Student: The target is tRNA pseudouridine synthase C from Comamonas: MTDLPDRPCYTHPLEILWQDEDMVVVYKPAGWLVHRTPIARHETRFVLQTLRDQIGQHVWPVHRLDQGTCGVLVFALSKPACQKLAACFVDHTARKHYLALARGWLPDEVEVDYALKPDDAPEDAPAQSAQTTLRCLAHLEWPESYDKRHASTRISLVEALPKTGRRHQIRRHLKHESHPIIGDATHGKGPLNRWWAERIGLHRLWLHAHALEIPHPRTGEVMRFCADWRQLAHVPEVQQWQQLLAVPGWQATARGLPASCGLPLPQAV

The starting nanobody is: QLQLVESGGGLVQAGGSMRLSCAASRNIVIYELGWHRQAPGKQRELVAKIRILSAEYADSVKGRFTISRDNTKNTVYLQMNSLKVEDTAVYYCAAYKPSTGRYYWGQGTQVTVSS

Predicted starting complex, target first:
């Protein structure tokens, strides 16, 4: 098998959102892996390796995003910083804010407390505690029927606030609530994903890590890092989200995102 | 029912640029929109088509033409750069509704590229 050509959608160095002596925060593109693993030996785009080469020094991963998930990702620039930052994800002092497109219309707010097993765990392994708050930011009523039982097809713009960080947690919790993420090849609905891809023109996981709050590893000051949509207007995934949210028919639910993120909320009906 | 009206065609020198517009009579969000062209004595061929987030182009126009859409103005555009004499054709706006398989066509606009 010959190697495929490089992916054409991103040709620039990583977008750095923040950097000091202790940490560097980047925007992770969709489709990139955080770091190389044996299972991913065919992949050519790794955030860790690219960042290391770009800034000319060693970086330590402190948390991960799924390959298909785009958004805010933090690396440490020293081993002491790595230990402190990684602890924040283990003890849940890091507060994570995601956006997702979900099938159907969610209620205003849902608290999901549903334990999850690792995908490769033995059958008798206990499920691990997992908690996610889901907030519906907007509803879309698409004027075509997917399943012929309804005159329209509904999706929601959802803010997800995971307290814990289990593998695919947001994706599995949304599936558990019968509102799987659009474009999720693993936990979603394949025919619906293809239906939407035909209309949208792009098949991808619609999950975005748009903000992260975490104590600084040296000072302890709570920092907020945001994939600011105005600042990142040239980034393909941000442009895609902006174009999708500009589609007529969205109805905002009056919930707001923090103003510093610059999210272009759908117009009120 | 959906009506499409093209504008922006005319005469242009080779190497020049031209922008075509297509106004739709109704909301276009659910349609795959596109441009087709028909040169004298030839069959109509696809030039470009666009969904909400993606576009596809004929090989003969890649890198020179750009299709775009404005869902709030119900309009689709074709930006044509580095025009060649062989781009001379009547250009038609098209809309395709996936749920019904139905196509809607504009009346066409003439583009003539002189050497």
């Amino acid at each position: 098998m010959t190697d495929l050509p490089d992916r054409p959608c991103y040709t620039h160095p990583l977008e750095i959102l923040w950097q000091d002596e202790d940490m560097v925060v980047v925007y992770k593109p969709a489709g990139w892996l955080v770091h190389r693993t044996p299972i991913a030996r065919h992949e050519t785009r790794f955030v860790l390796q690219t960042l290391r080469d770009q800034i000319g020094q060693h970086v330590w991963p402190v948390h991960r995003l799924d390959q298909g998930t785009c958004g805010v990702l933090v690396f440490a620039l020293s081993k002491p910083a790595c230990q402190k930052l990684a602890a924040c994800f283990v003890d849940h002092t890091a507060r994570k804010h995601y956006l997702a497109l979900a099938r159907g219309w969610l209620p205003d707010e849902v608290e999901v407390d549903y334990a999850l097993k690792p995908d490769d765990a033995p059958e008798d392994a206990p499920a691990q505690s997992a908690q996610t708050t889901l907030r519906c930011l907007a509803h879309l009523e698409w004027p075509e029927s997917y399943d012929k039982r309804h005159a329209s097809t509904r999706i929601s713009l959802v803010e997800a606030l995971p307290k814990t960080g289990r593998r695919h947690q947001i994706r599995r919790h949304l599936k558990h609530e019968s509102h799987p993420i659009i474009g999720d090849a693993t936990h979603g609905k394949g025919p619906l994903n293809r239906w939407w891809a035909e209309r949208i023109g792009l098949h991808r996981l619609w999950l975005h890590a748009h903000a992260l709050e975490i104590p600084h590893p040296r000072t302890g000051e709570v920092m907020r890092f945001c994939a600011d949509w105005r600042q990142l207007a040239h980034v393909p995934e941000v442009q895609q989200w902006q174009q999708l949210l500009a589609v007529p028919g969205w109805q905002a639910t009056a919930r707001g995102l923090p103003a510093s993120c610059g999210l272009p909320l759908p117009q009120a009906v | 029912q959906l009506q499409l009206v093209e504008s922006g065609g005319g005469l242009v020198q080779a190497g020049g640029s031209m922008r075509l517009s297509c106004a739709a009579s109704r909301n276009i969000v659910i349609y795959e929109l596109g441009w087709h062209r028909q040169a004298p004595g030839k069959q109509r061929e696809l030039v470009a088509k666009i969904r909400i987030l993606s576009a596809e182009y004929a090989d003969s126009v890649k890198g020179r033409f750009t299709i775009s859409r404005d869902n709030t103005k119900n309009t689709v555009y074709l930006q044509m750069n580095s025009l060649k004499v062989e781009d001379t054709a009547v250009y038609y706006c098209a809309a395709y509704k996936p749920s019904t398989g139905r196509y809607y066509w504009g009346q066409g606009t003439q583009v003539t590229v002189s050497s």

How does it sit?

Tutor: All structures and outcomes here are computed, not measured, so real binding may differ. Numbering is sequential along each chain, and residues numbered above 115 belong to the target.

In CDR2, Ile52 lies against the target's Trp142, Ile200 and Val247, and Leu53 against Ile200, Leu202, Trp206, Gln240 and Gln243. Both form backbone hydrogen bonds with Ile200, while Arg51 and Ser54 hydrogen-bond to the backbones of Glu198 and Gly201, respectively. In CDR1, Val29 meets Trp142, Val247 and Pro248, and Ile30 runs along Trp142, Pro143 and Glu144. From CDR3, Ser99 hydrogen-bonds to Glu144.

Student: The first round changes the nanobody's isoleucine 52 to tryptophan. What happens?

Tutor: The modelled interface deteriorates sharply. The nanobody can no longer be placed reliably, so there are no new contacts to inspect. The bulky indole probably cannot fit where isoleucine sits among the target's hydrophobic side chains.

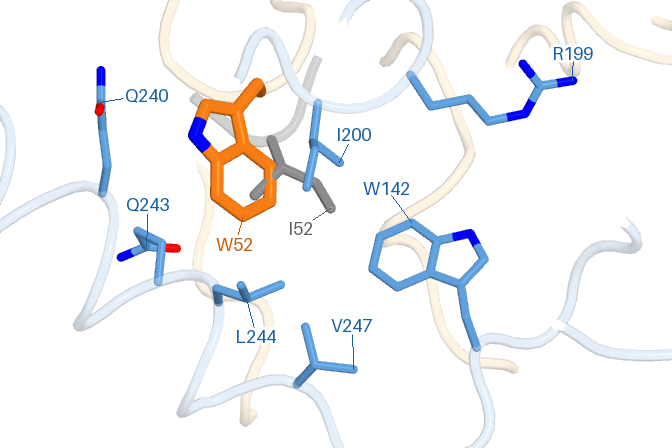
Isoleucine 52 to tryptophan near Trp142, Ile200 and Val247, with the old side chain gray, the new one orange and target residues blue. These views use one predicted model apiece and draw its polar contacts as dashes; only those that persist from model to model count as bonds in the text.

Student: What about lysine 97 to serine, in CDR3?

Tutor: That is predicted to boost binding, and the variant becomes the current lead. Lysine only grazes the target's Glu144, and serine makes no lasting contact, so the benefit seems indirect. Elsewhere, Val29 gains Pro143, framework Asn71 reaches Pro248, and Ser99 hydrogen-bonds to Arg199. A smaller residue may let the loops settle differently.

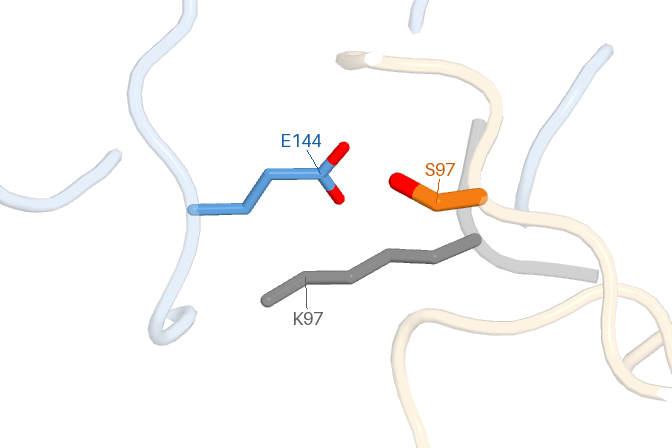
Lysine 97 to serine near the target's Glu144.

Student: And proline 98 to aspartate with serine 99 to aspartate?

Tutor: The pair is expected to reduce affinity. Pro98 rests on the target's Glu198 and Arg199; aspartate keeps Arg199 but brings a negative charge close to Glu198. Position 99 loses its hydrogen bonds to Glu144 and Arg199. Repulsion and lost bonds are both plausible causes.

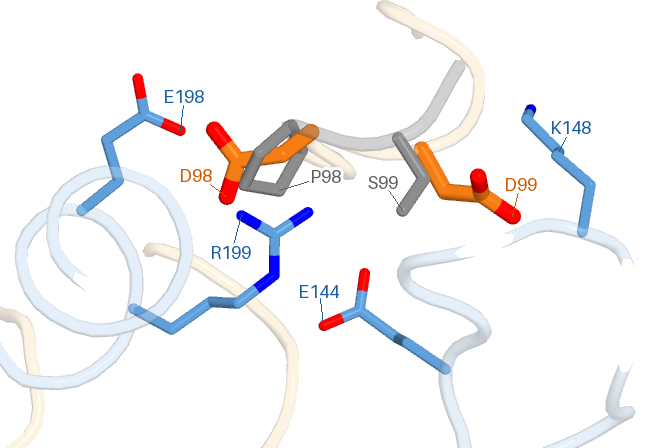
Proline 98 and serine 99 to aspartate near the target's Glu144, Glu198 and Arg199.

Student: How does isoleucine 52 to valine fare?

Tutor: It diminishes predicted binding. Valine preserves the backbone bond and packing with the target's Ile200 but loses Trp142, Leu244 and Val247. One carbon smaller, it apparently leaves this hydrophobic site underfilled.

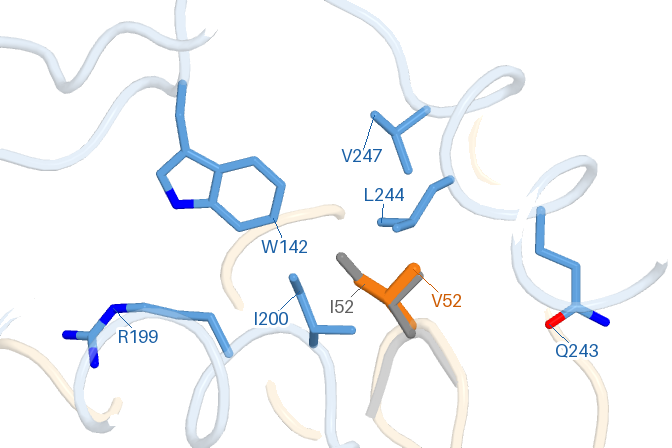
Isoleucine 52 to valine among the target's Trp142, Ile200, Leu244 and Val247.

Student: What of isoleucine 52 to tryptophan with Ser97 now present?

Tutor: Again the modelled interface deteriorates severely. Isoleucine's contacts give way to an uncertain placement, suggesting that the CDR3 substitution makes no extra room for a large ring here.

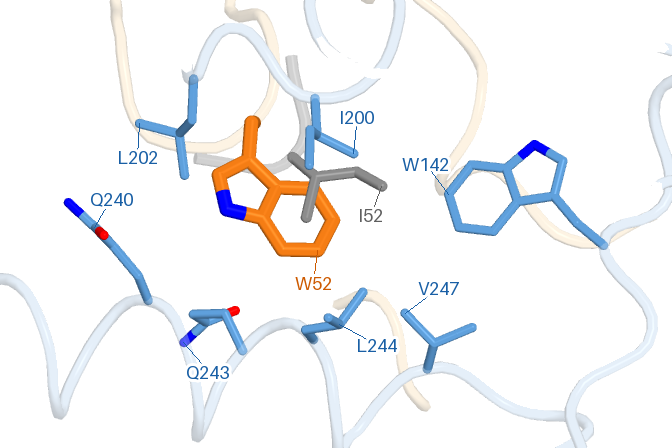
Isoleucine 52 to tryptophan beside the target's Trp142, Ile200 and Leu244.

Student: Next comes isoleucine 52 to arginine with serine 99 to arginine.

Tutor: Together they are expected to reduce affinity greatly, and no dependable binding arrangement emerges. Arg52 would put a charge into the target's hydrophobic patch, while Arg99 might disrupt serine's bonds to Glu144 and Arg199. This round cannot separate the two effects.

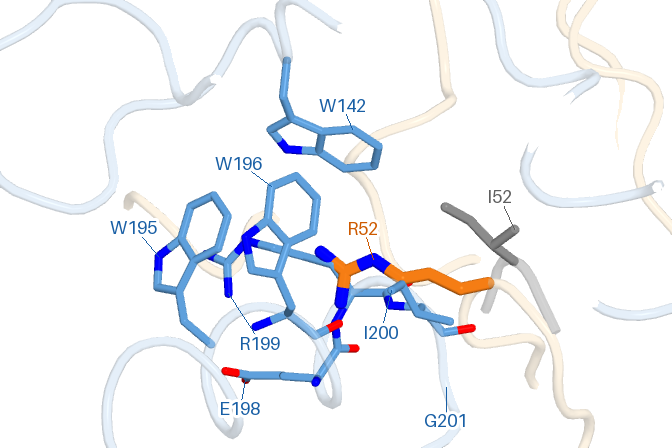
Isoleucine 52 to arginine, overlaid on the earlier design's pose, near the target's Trp142, Arg199 and Ile200.

Student: And serine 54 to threonine?

Tutor: Predicted binding is about the same, so the current lead keeps serine. Both residues carry a hydroxyl, touch the target's Gly201 and hydrogen-bond to its backbone. Ile52 adds a backbone bond with Arg199, without evident benefit.

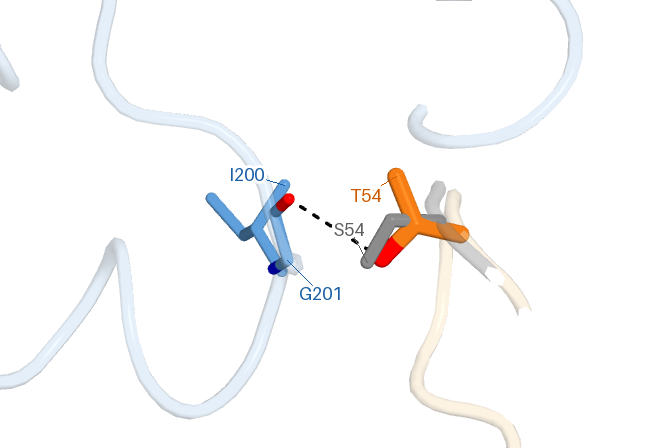
Serine 54 to threonine beside the target's Ile200 and Gly201.

Student: What follows from valine 29 to methionine with isoleucine 52 to phenylalanine?

Tutor: Predicted binding diminishes steeply. Both original residues touch the target's Trp142 and Val247, whereas the variant finds no convincing position. Two larger side chains may crowd that shared surface, though neither can be blamed alone.

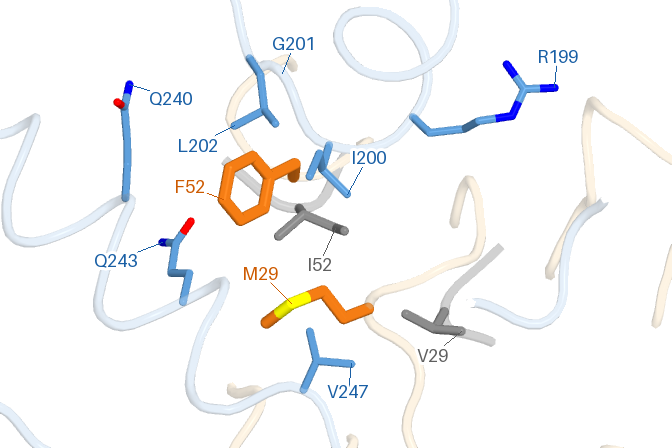
Valine 29 to methionine and isoleucine 52 to phenylalanine near the target's Ile200, Gln243 and Val247.

Student: Suppose we change arginine 51 to glutamate.

Tutor: A large reduction in affinity is expected, and the complex becomes too uncertain to interpret. Arginine lies against the target's Glu198 and Gly201 and hydrogen-bonds to the Glu198 backbone. Glutamate's side chain cannot donate that bond and would probably be repelled by Glu198.

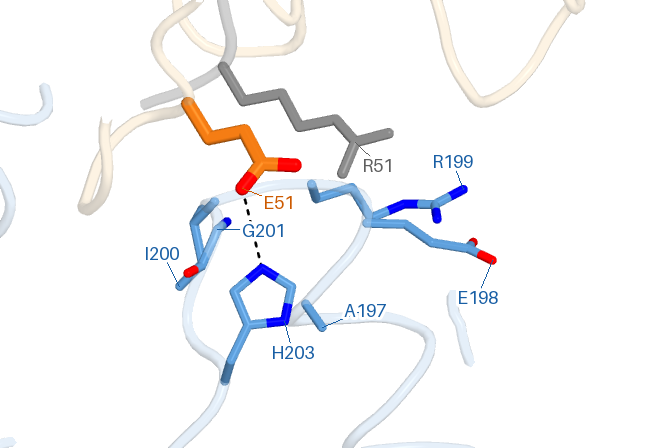
Arginine 51 to glutamate near the target's Glu198, Arg199 and Gly201.

Student: How about isoleucine 30 to proline with tyrosine 103 to aspartate?

Tutor: The modelled interface deteriorates. Proline keeps the target's Pro143 and Glu144 but gives up Trp142. Val29 also loses Pro143, and Pro98 loses Glu198. Position 103, in CDR3, has no consistent target contact either way, yet could influence loop shape, so either substitution might be responsible.

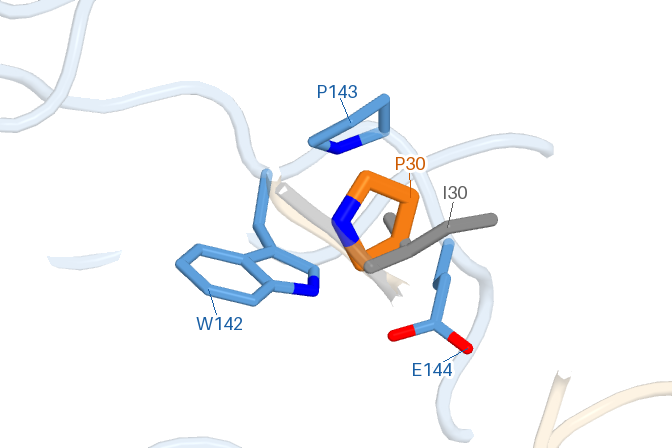
Isoleucine 30 to proline beside the target's Trp142, Pro143 and Glu144.

Student: And glutamate 32 to isoleucine, in CDR1?

Tutor: This is expected to enhance affinity, and it joins Ser97 in the current lead. Glutamate has no stable contact, and isoleucine merely brushes the target's Glu198 and Arg199. Removing a negative charge near Glu198 may help. Other changes are mixed: Arg51 gains packing against Arg199 and Ile200, for instance, while Ile52 loses its backbone bond to Ile200.

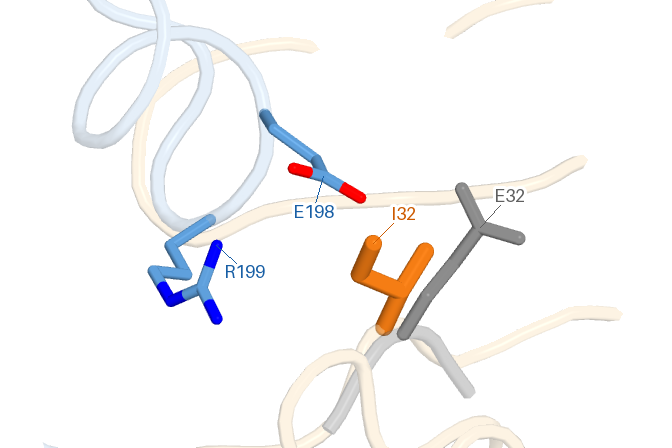
Glutamate 32 to isoleucine near the target's Glu198 and Arg199.

Student: What does valine 29 to leucine with isoleucine 30 to proline do?

Tutor: The modelled interface improves greatly, and both enter the current lead. Leucine keeps the target's Trp142 and Val247 and adds Pro143 and Pro248, while proline again gives up Trp142. Ile52 now makes backbone bonds with Arg199 and Ile200. Leucine's longer reach across a nonpolar surface is a plausible explanation, but neither substitution is tested alone.

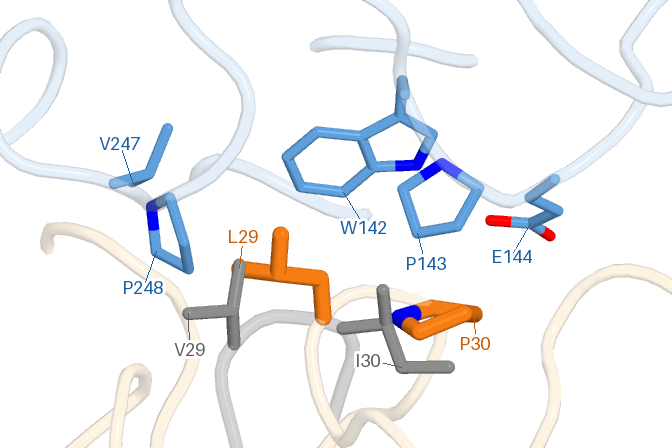
Valine 29 to leucine and isoleucine 30 to proline near the target's Trp142, Pro143, Val247 and Pro248.

Student: Then proline 30 to arginine with leucine 53 to methionine?

Tutor: They are predicted to diminish binding substantially. Arginine retains the target's Glu144 but loses Pro143, and Leu29 slips off Pro248. Methionine keeps all of Leu53's partners. That hints at a disturbed CDR1, although methionine's flexibility could also carry a cost.

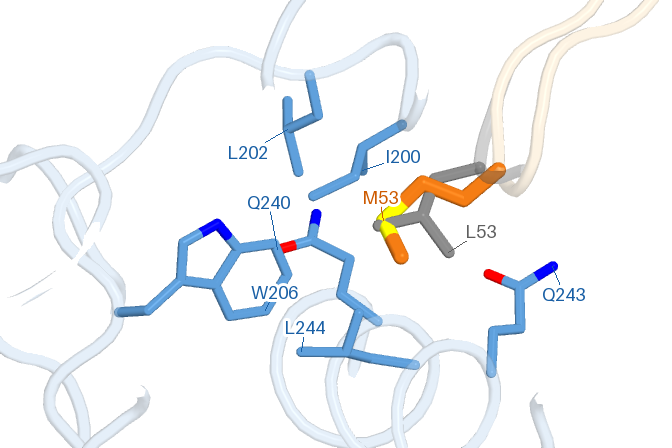
Leucine 53 to methionine among the target's Ile200, Leu202, Trp206 and Leu244.

Student: What about leucine 29 to valine with isoleucine 52 to tryptophan?

Tutor: Expected affinity is much reduced, with no trustworthy placement. Valine would shorten the reach toward the target's Pro248, but earlier designs dock with it. Tryptophan is the likelier culprit, since it disrupts the modelled complex on its own.

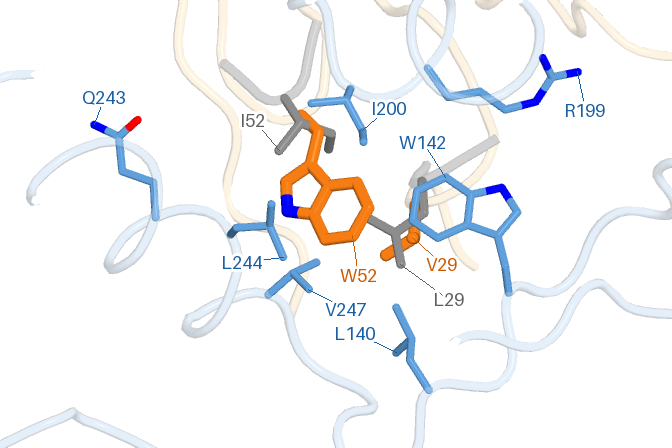
Leucine 29 to valine and isoleucine 52 to tryptophan near the target's Trp142, Ile200 and Val247.

Student: And leucine 53 to isoleucine with serine 99 to glycine?

Tutor: The modelled interface holds roughly steady, and neither is carried forward. Isoleucine keeps the backbone bond to the target's Ile200 but loses Leu202 and Leu244. Glycine gives up the hydrogen bonds to Glu144 and Arg199, which suggests they are dispensable here.

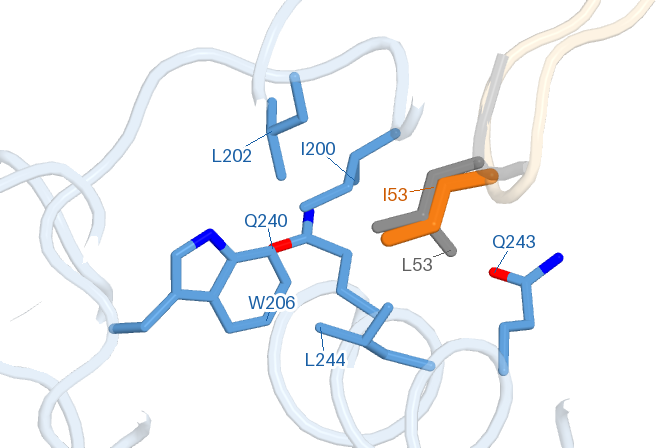
Leucine 53 to isoleucine among the target's Ile200, Trp206, Gln240 and Gln243.

Student: How does leucine 53 to valine compare?

Tutor: Expected affinity is essentially unchanged, so leucine stays. Valine no longer reaches the target's Trp206 or Leu244, but keeps the other packing and the backbone bond to Ile200. Ile52 picks up Leu244, perhaps compensating.

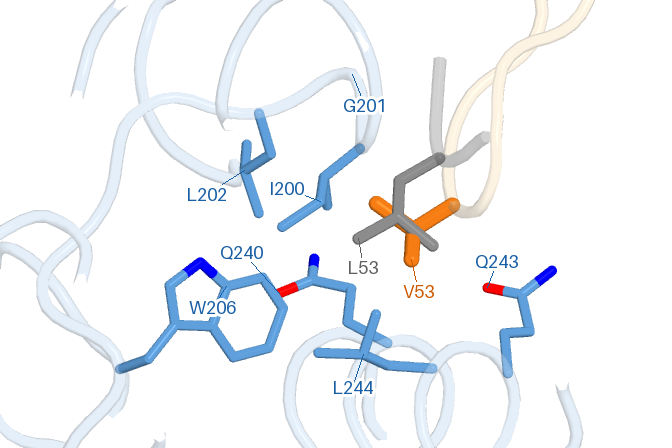
Leucine 53 to valine near the target's Ile200, Leu202, Trp206 and Leu244.

Student: Which design ranks best overall?

Tutor: The one combining valine 29 to leucine, isoleucine 30 to proline, glutamate 32 to isoleucine and lysine 97 to serine. Its interface is modelled with confidence and is greatly improved over the start.

Its sequence is: QLQLVESGGGLVQAGGSMRLSCAASRNILPYILGWHRQAPGKQRELVAKIRILSAEYADSVKGRFTISRDNTKNTVYLQMNSLKVEDTAVYYCAAYSPSTGRYYWGQGTQVTVSS

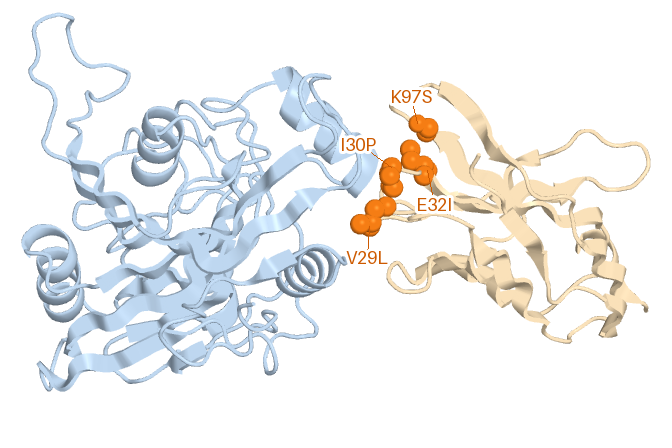
The final complex, with the target pale blue, the nanobody pale orange and side chains that differ from the start as orange spheres.

Student: So what does this target want from a binder?

Tutor: The predictions favor a CDR2 that pairs its backbone with the target's Arg199 and Ile200 and fits a medium-sized hydrophobic side chain among Trp142, Ile200 and Val247. Isoleucine suits position 52: valine seems too small, tryptophan too large, and the pairs containing phenylalanine or arginine fare very poorly. Position 51 favors arginine, bonded to the Glu198 backbone, over glutamate. Position 53 is more forgiving, accepting leucine, valine or, alongside Gly99, isoleucine. Position 54 takes either small hydroxyl residue.

In CDR1, the predictions favor leucine 29 together with proline 30, covering the target's surface around Pro143 and Pro248. At the margins, they prefer uncharged isoleucine at 32 and small serine at 97, although neither makes much direct contact. They disfavor designs that bring negative charge near the target's Glu198, or that crowd or underfill the site around binder position 52.